Interviewer: How does a nanobody grip a surface that mixes charged side chains, aromatic rings and backbone groups, all of which must shed water to meet it? The site belongs to a viral KTSC domain-containing protein.

Target: MNKQEILNEFRKKQYFAFSFQKADGSVRYALGTNDNEYISKYWNPSKEGGYEEPEDVVRYFDVDANAWRSFRVDRFISMEPY

Starting nanobody: EVQLVESGGGLVQAGDSLRLSCTASGRTSNIQQMAWFRQAPGKEREFVSVIIKLDGSTDYADSVRGRFSISADSAKNTVYLQMNSLKPEDTAVYYCAVSYVYYGDDAYRKELYDHWGQGTQVTVSS

Folding the sequences together gives this model.
């Protein structure tokens, strides 16, 4: 899947499960959220400095880590049941 | 908002050591990565070292591995860069940077950092 297809899948639900391969070859099963009320309780993400986000990464708010994380587009595996 | 202030730069001789500090102030609880970059005259800003908030893990550019050490004092929102066995090629402006996102293996990429300090000059004479 390309980046836009992944983002479209993530936007279908407020909470979304997926899997991706880490650089060491292991698989991370992640739970992300788009829920602004949930995310706002921890902090509002901010992007400053004028740099554009690279096309080869996707950022998401990771519910288990309670933090923004990222993964490489080319290491995305699949959406998972949730 | 976050502000970053570097200190500890100066003029030293090859073989000397120097310790840089970077103190973050403001909304620091959201910081996931703190890093050092450097820029020599006529060159692009390059990655030096990073420390990760989540687990305290560290990484280094190959050119400084074994000579430089990054550490943090989370109570003071401060990160340090201990630079040992300095060489003339280490001469650069050193910048502190922070990201609100954990990027893992991509932490070396300068375009992924959200805030930058003003920089501190390190000059190593032969």
């Amino acid at each position: 899947m390309n980046k836009q297809e992944i983002l479209n899948e993530f936007r279908k639900k407020q909470y979304f499960a997926f899997s991706f391969q880490k650089a060491d070859g292991s698989v991370r099963y992640a739970l992300g959220t788009n829920d602004n009320e949930y995310i706002s309780k921890y902090w509002n993400p901010s992007k400053e400095g004028g740099y554009e986000e690279p096309e080869d990464v996707v950022r998401y708010f990771d519910v288990d880590a309670n933090a923004w994380r990222s993964f490489r587009v080319d290491r995305f595996i699949s959406m998972e049941p949730y | 908002e976050v502000q970053l202030v570097e200190s500890g730069g100066g003029l030293v001789q090859a073989g000397d050591s120097l310790r840089l500090s970077c103190t973050a102030s403001g909304r620091t609880s959201n910081i996931q990565q703190m890093a050092w970059f450097r820029q020599a005259p006529g060159k692009e800003r390059e990655f030096v070292s990073v420390i990760i908030k989540l687990d305290g893990s560290t990484d280094y550019a190959d050119s400084v591995r074994g000579r430089f050490s990054i550490s943090a004092d989370s109570a003071k929102n401060t990160v340090y860069l201990q630079m040992n066995s300095l060489k003339p090629e280490d001469t650069a402006v050193y910048y502190c940077a922070v990201s609100y996102v954990y990027y893992g293996d991509d932490a070396y990429r300068k375009e992924l950092y959200d805030h930058w300090g003003q920089g501190t000059q390190v000059t190593v004479s032969s």

Designer: It needs complementary shape and polar partners to replace that water. Here the binder's CDR3 lies along the target strand carrying W68, R69 and S70. Every structure and effect on binding comes from computation, not experiment. Numbering is sequential along each chain, with no antibody scheme.

Interviewer: The first round is E111R, in CDR3. Is it predicted to bind less or more avidly than the start?

Designer: E111 has no steady target contact. The prediction is less avidly. Arginine only grazes the target's E52 and P54, which doesn't explain the loss.

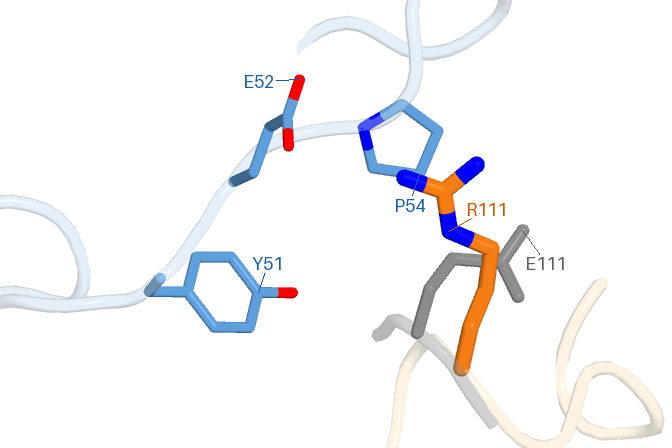
E111R beside the target's Y51, E52 and P54, with the old side chain gray, the new one orange and target residues blue. Only one of the repeated predictions is pictured each time, with dashes for its possible hydrogen bonds; the text follows the consensus of the predictions, so the two can differ.

Interviewer: Tell me whether R27M with D105P affects predicted binding.

Designer: R27, in CDR1, brushes the target's N44, and D105, in CDR3, rests against its A23. Predicted binding weakens sharply, with no reliable pose. Proline may distort the loop, but the two effects can't be separated.

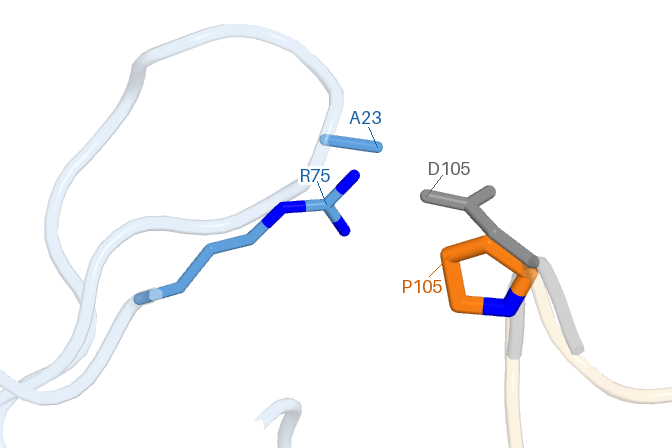
D105P, laid onto the earlier design's pose, near the target's A23 and R75.

Interviewer: Summarise the consequence of N30Q with D106N.

Designer: N30, in CDR1, skims the target's Y42 and W43, while D106, in CDR3, forms a salt bridge with its R72. Modelled binding is reduced, and the pose is uncertain. Neutralising the bridge is a plausible cause, though N30Q may contribute.

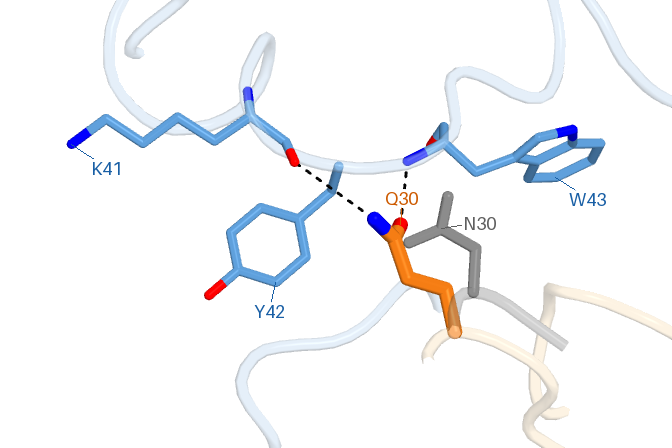
N30Q near the target's K41, Y42 and W43.

Interviewer: Is the binder improved by Y103Q with D105G?

Designer: Y103, in CDR3, hydrogen-bonds to the target's R59 and lies against R59 and S70; D105 meets A23. It appears not: predicted binding worsens greatly, without a trustworthy pose. Losing the ring, loosening the loop with glycine, or both could be responsible.

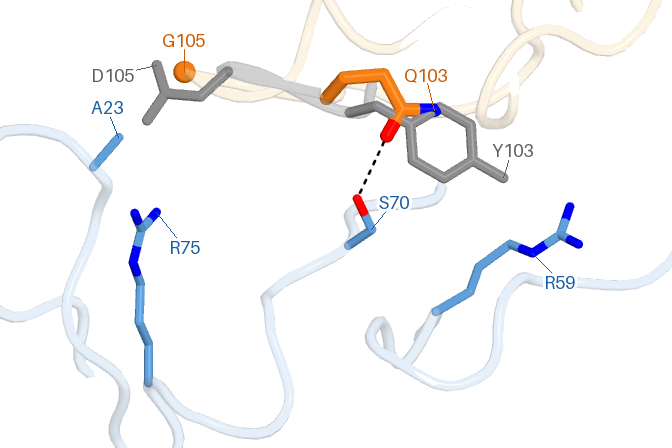
Y103Q and D105G with the target's A23, R59, S70 and R75.

Interviewer: Classify the predicted effect of L112I as affinity-enhancing, affinity-reducing or neutral.

Designer: L112, in CDR3, sits against the target's P54. The mutation is predicted to be affinity-reducing. Isoleucine keeps that contact, and the binder's R27 gains one with the target's S46. Perhaps branching nearer the backbone fits less well than leucine's shape.

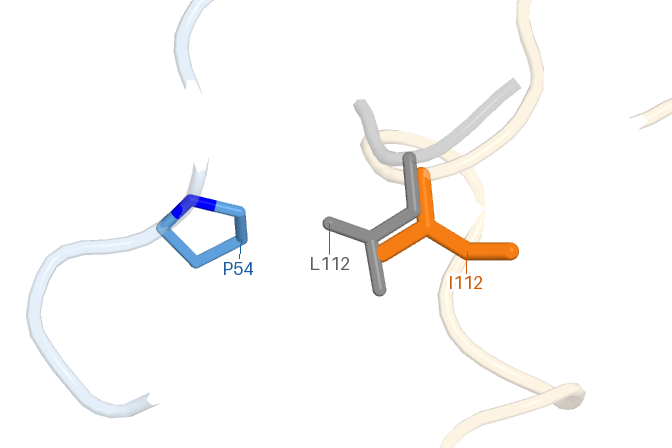
L112I beside the target's P54.

Interviewer: Is the L54Y variant expected to bind less or more avidly than the running best?

Designer: The binder's L54, in CDR2, hardly reaches the target's R69. About equally avidly, by prediction. Tyrosine is just as marginal there, so its ring seems to add little.

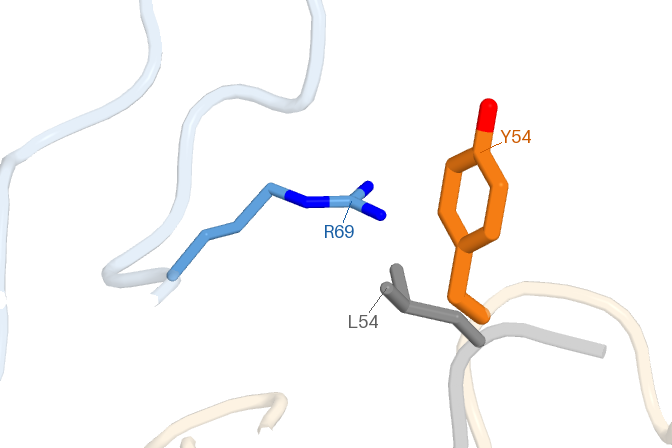
L54Y near the target's R69.

Interviewer: Does Y103G with Y113K affect modelled binding?

Designer: Y103 engages the target's R59 and S70, while Y113, also in CDR3, has no lasting target contact. It seems to: computed binding weakens greatly, and no dependable pose emerges. Glycine removes a contacting ring, but Y113 might also support the loop.

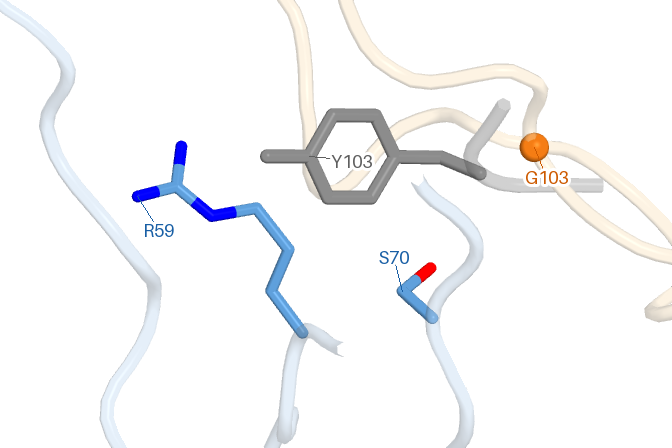
Y103G with the target's R59 and S70.

Interviewer: What is the consequence of L112R?

Designer: This again replaces the leucine against the target's P54. Expected binding is greatly reduced, with no convincing placement. Together with isoleucine, that suggests the spot needs both leucine's nonpolar character and its shape.

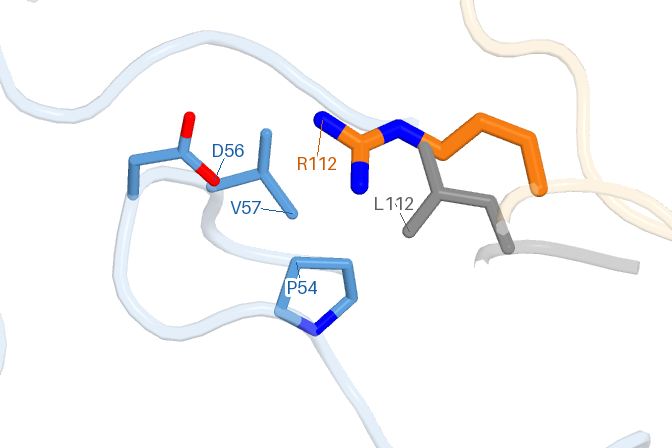
L112R near the target's P54, D56 and V57.

Interviewer: Is the binder improved by E111M with Y113E?

Designer: Neither original residue touches the target consistently. It appears not; predicted binding is far worse and the pose unresolved. Direct contacts don't explain this. One or both positions may help shape CDR3.

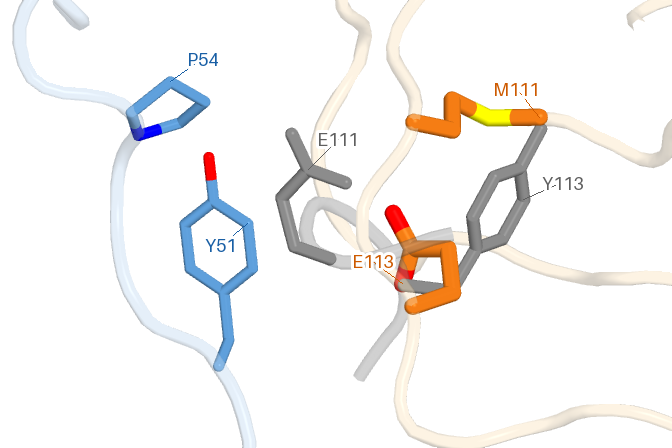
Y113E and E111M near the target's Y51 and P54.

Interviewer: How would you classify H115E?

Designer: H115, at the end of CDR3, makes no steady target contact. The prediction is neutral. Glutamate makes none either. The binder's R27 and N30 gain hydrogen bonds to the target backbone at P45 and N44, without evident benefit.

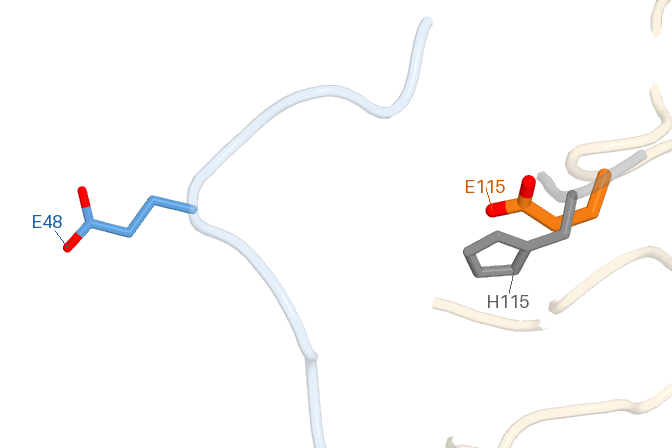
H115E with the target's E48.

Interviewer: Is the D114N variant predicted to be a less or more avid binder?

Designer: D114, in CDR3, also lacks a stable target contact. Modelled binding is about equally avid. Asparagine settles against the target's Y51. The binder's E1 and V2 gain backbone hydrogen bonds to the target's E48, and its S29 bonds to N44, but Y103 loses its bond to R59. These may offset each other. The starting design remains the running best.

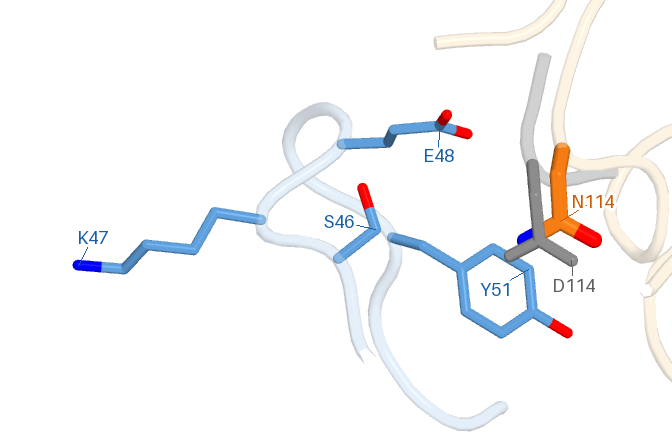
D114N near the target's S46, K47, E48 and Y51.

Interviewer: Tell me whether M34T with Y100D affects computed binding.

Designer: M34, in CDR1, has no steady target contact; Y100, in CDR3, leans on the target's W43. It seems to: predicted binding improves, and both mutations enter the running best. D100 hydrogen-bonds to W43, whose indole NH suits a carboxylate. The binder's N30 now touches the target's N44 and bonds to its backbone, and Q32 meets the target's A67, while Y103 loses its bond to R59. T34 still makes no steady contact, but could act indirectly, so neither mutation gets sole credit.

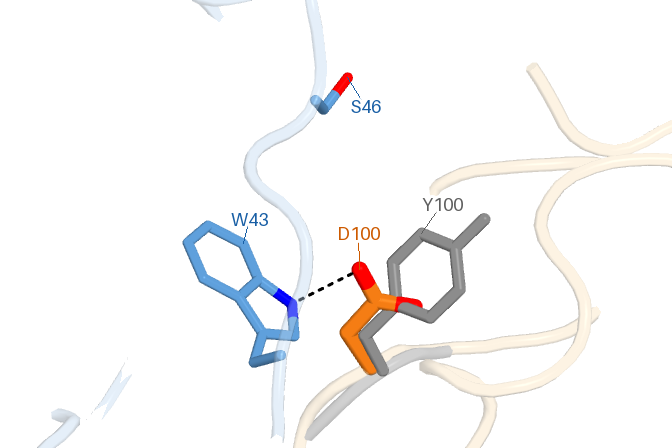
Y100D with the target's W43 and S46.

Interviewer: Summarise the effect of V101N on that design.

Designer: V101, in CDR3, nestles against the target's R59, W68 and R69. Predicted binding is greatly reduced, leaving no credible pose. The tryptophan ring and arginine stems probably want a nonpolar neighbour, whereas an amide would shed water for little return.

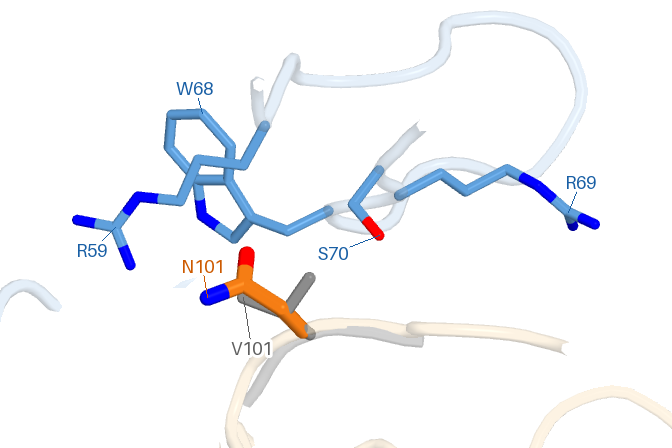
V101N, laid onto the earlier design's pose, among the target's R59, W68, R69 and S70.

Interviewer: Is the binder improved by Y102Q?

Designer: Y102, in CDR3, makes backbone-to-backbone hydrogen bonds with the target's W68 and S70, and lies against R69. It appears so in the model, and this becomes the running best. Glutamine keeps those contacts and adds a hydrogen bond to R69. A slimmer polar side chain may suit this charged neighbourhood better than a ring.

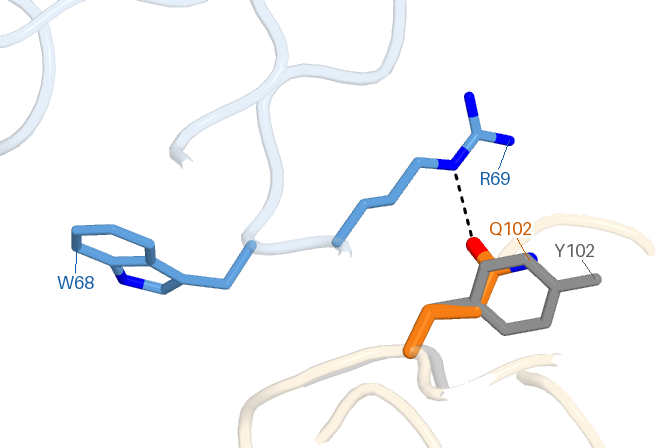
Y102Q beside the target's W68 and R69.

Interviewer: Classify D105E.

Designer: In the running best, D105 touches the target's A23 and hydrogen-bonds to its backbone. The mutation is predicted to be neutral, and isn't kept. Glutamate still touches A23 but loses the bond, and the binder's Q102 loses its bond to R69. Neither bond seems decisive.

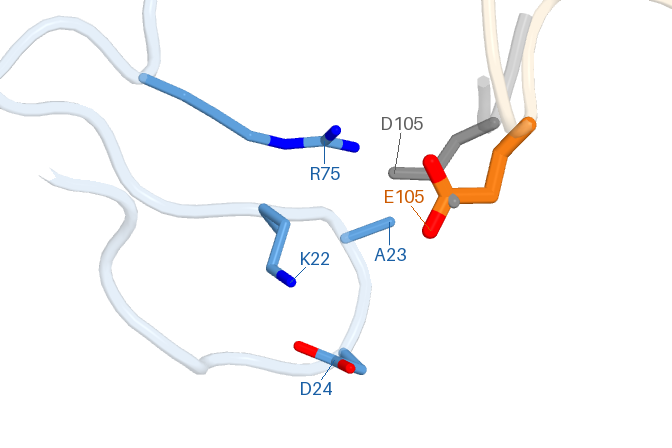
D105E near the target's K22, A23, D24 and R75.

Interviewer: Is the Q102D variant predicted to bind less or more avidly than the running best?

Designer: Q102 pairs with the target backbone at W68 and S70, and both touches and hydrogen-bonds to R69. Much more avidly, according to the prediction, so it is kept. Aspartate retains the backbone pairing but loses both R69 contacts, while the binder's L54 gains contact with the target's A67. That hardly explains so large a gain. Negative charge may complement the nearby target arginines, although no salt bridge appears at this position.

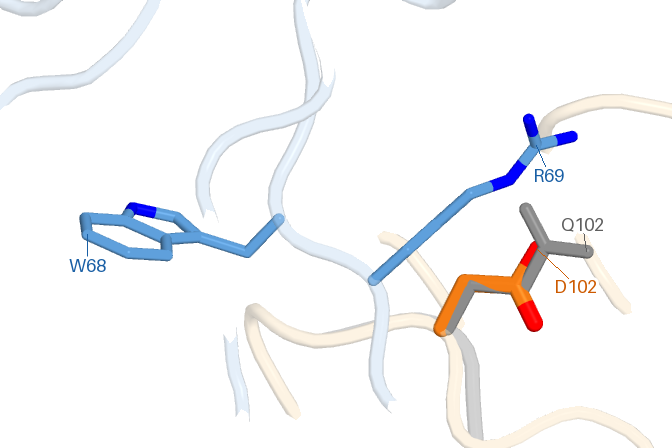
Q102D beside the target's W68 and R69.

Interviewer: Which design is best overall?

Designer: The one carrying M34T, Y100D and Y102D, the last reached through glutamine. Its predicted binding is far better than the start's, with a confidently modelled interface.

Final nanobody: EVQLVESGGGLVQAGDSLRLSCTASGRTSNIQQTAWFRQAPGKEREFVSVIIKLDGSTDYADSVRGRFSISADSAKNTVYLQMNSLKPEDTAVYYCAVSDVDYGDDAYRKELYDHWGQGTQVTVSS

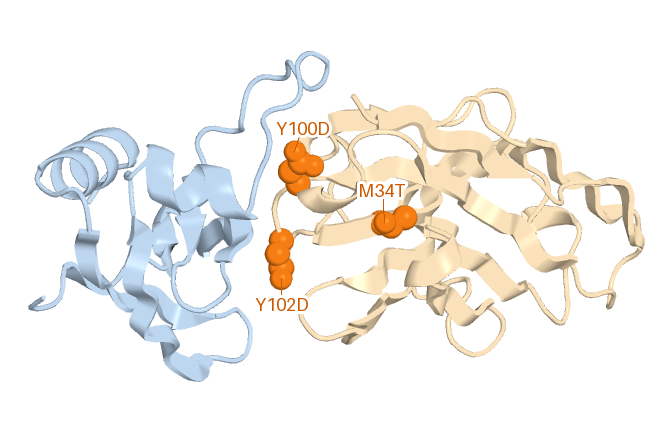
The whole final complex, with the target pale blue, the binder pale orange and side chains that differ from the start as orange spheres.

Interviewer: What does this target want from a binder?

Designer: The predictions favor a CDR3 that pairs its backbone with the target's W68 and S70 through position 102, where aspartate beats glutamine and glutamine beats tyrosine. They favor nonpolar valine at 101, against R59, W68 and R69, and leucine at 112, against P54. Aspartate at 100, bonding to W43, is favored in company with T34.

The final model also has salt bridges from the binder's D106 to the target's R72 and from R109 to D56, Y103 against the target's S70 and Y51, and CDR1 against its W43, N44 and A67. Keeping Y103, D106 and Y113 looks prudent, though they were changed only in pairs. Position 105 accepts either acidic residue.

The predictions argue against asparagine at 101, isoleucine or arginine at 112, arginine at 111 and, less certainly, proline or glycine at 105. They also caution against assuming that a CDR3 residue is free to change because it doesn't touch the target.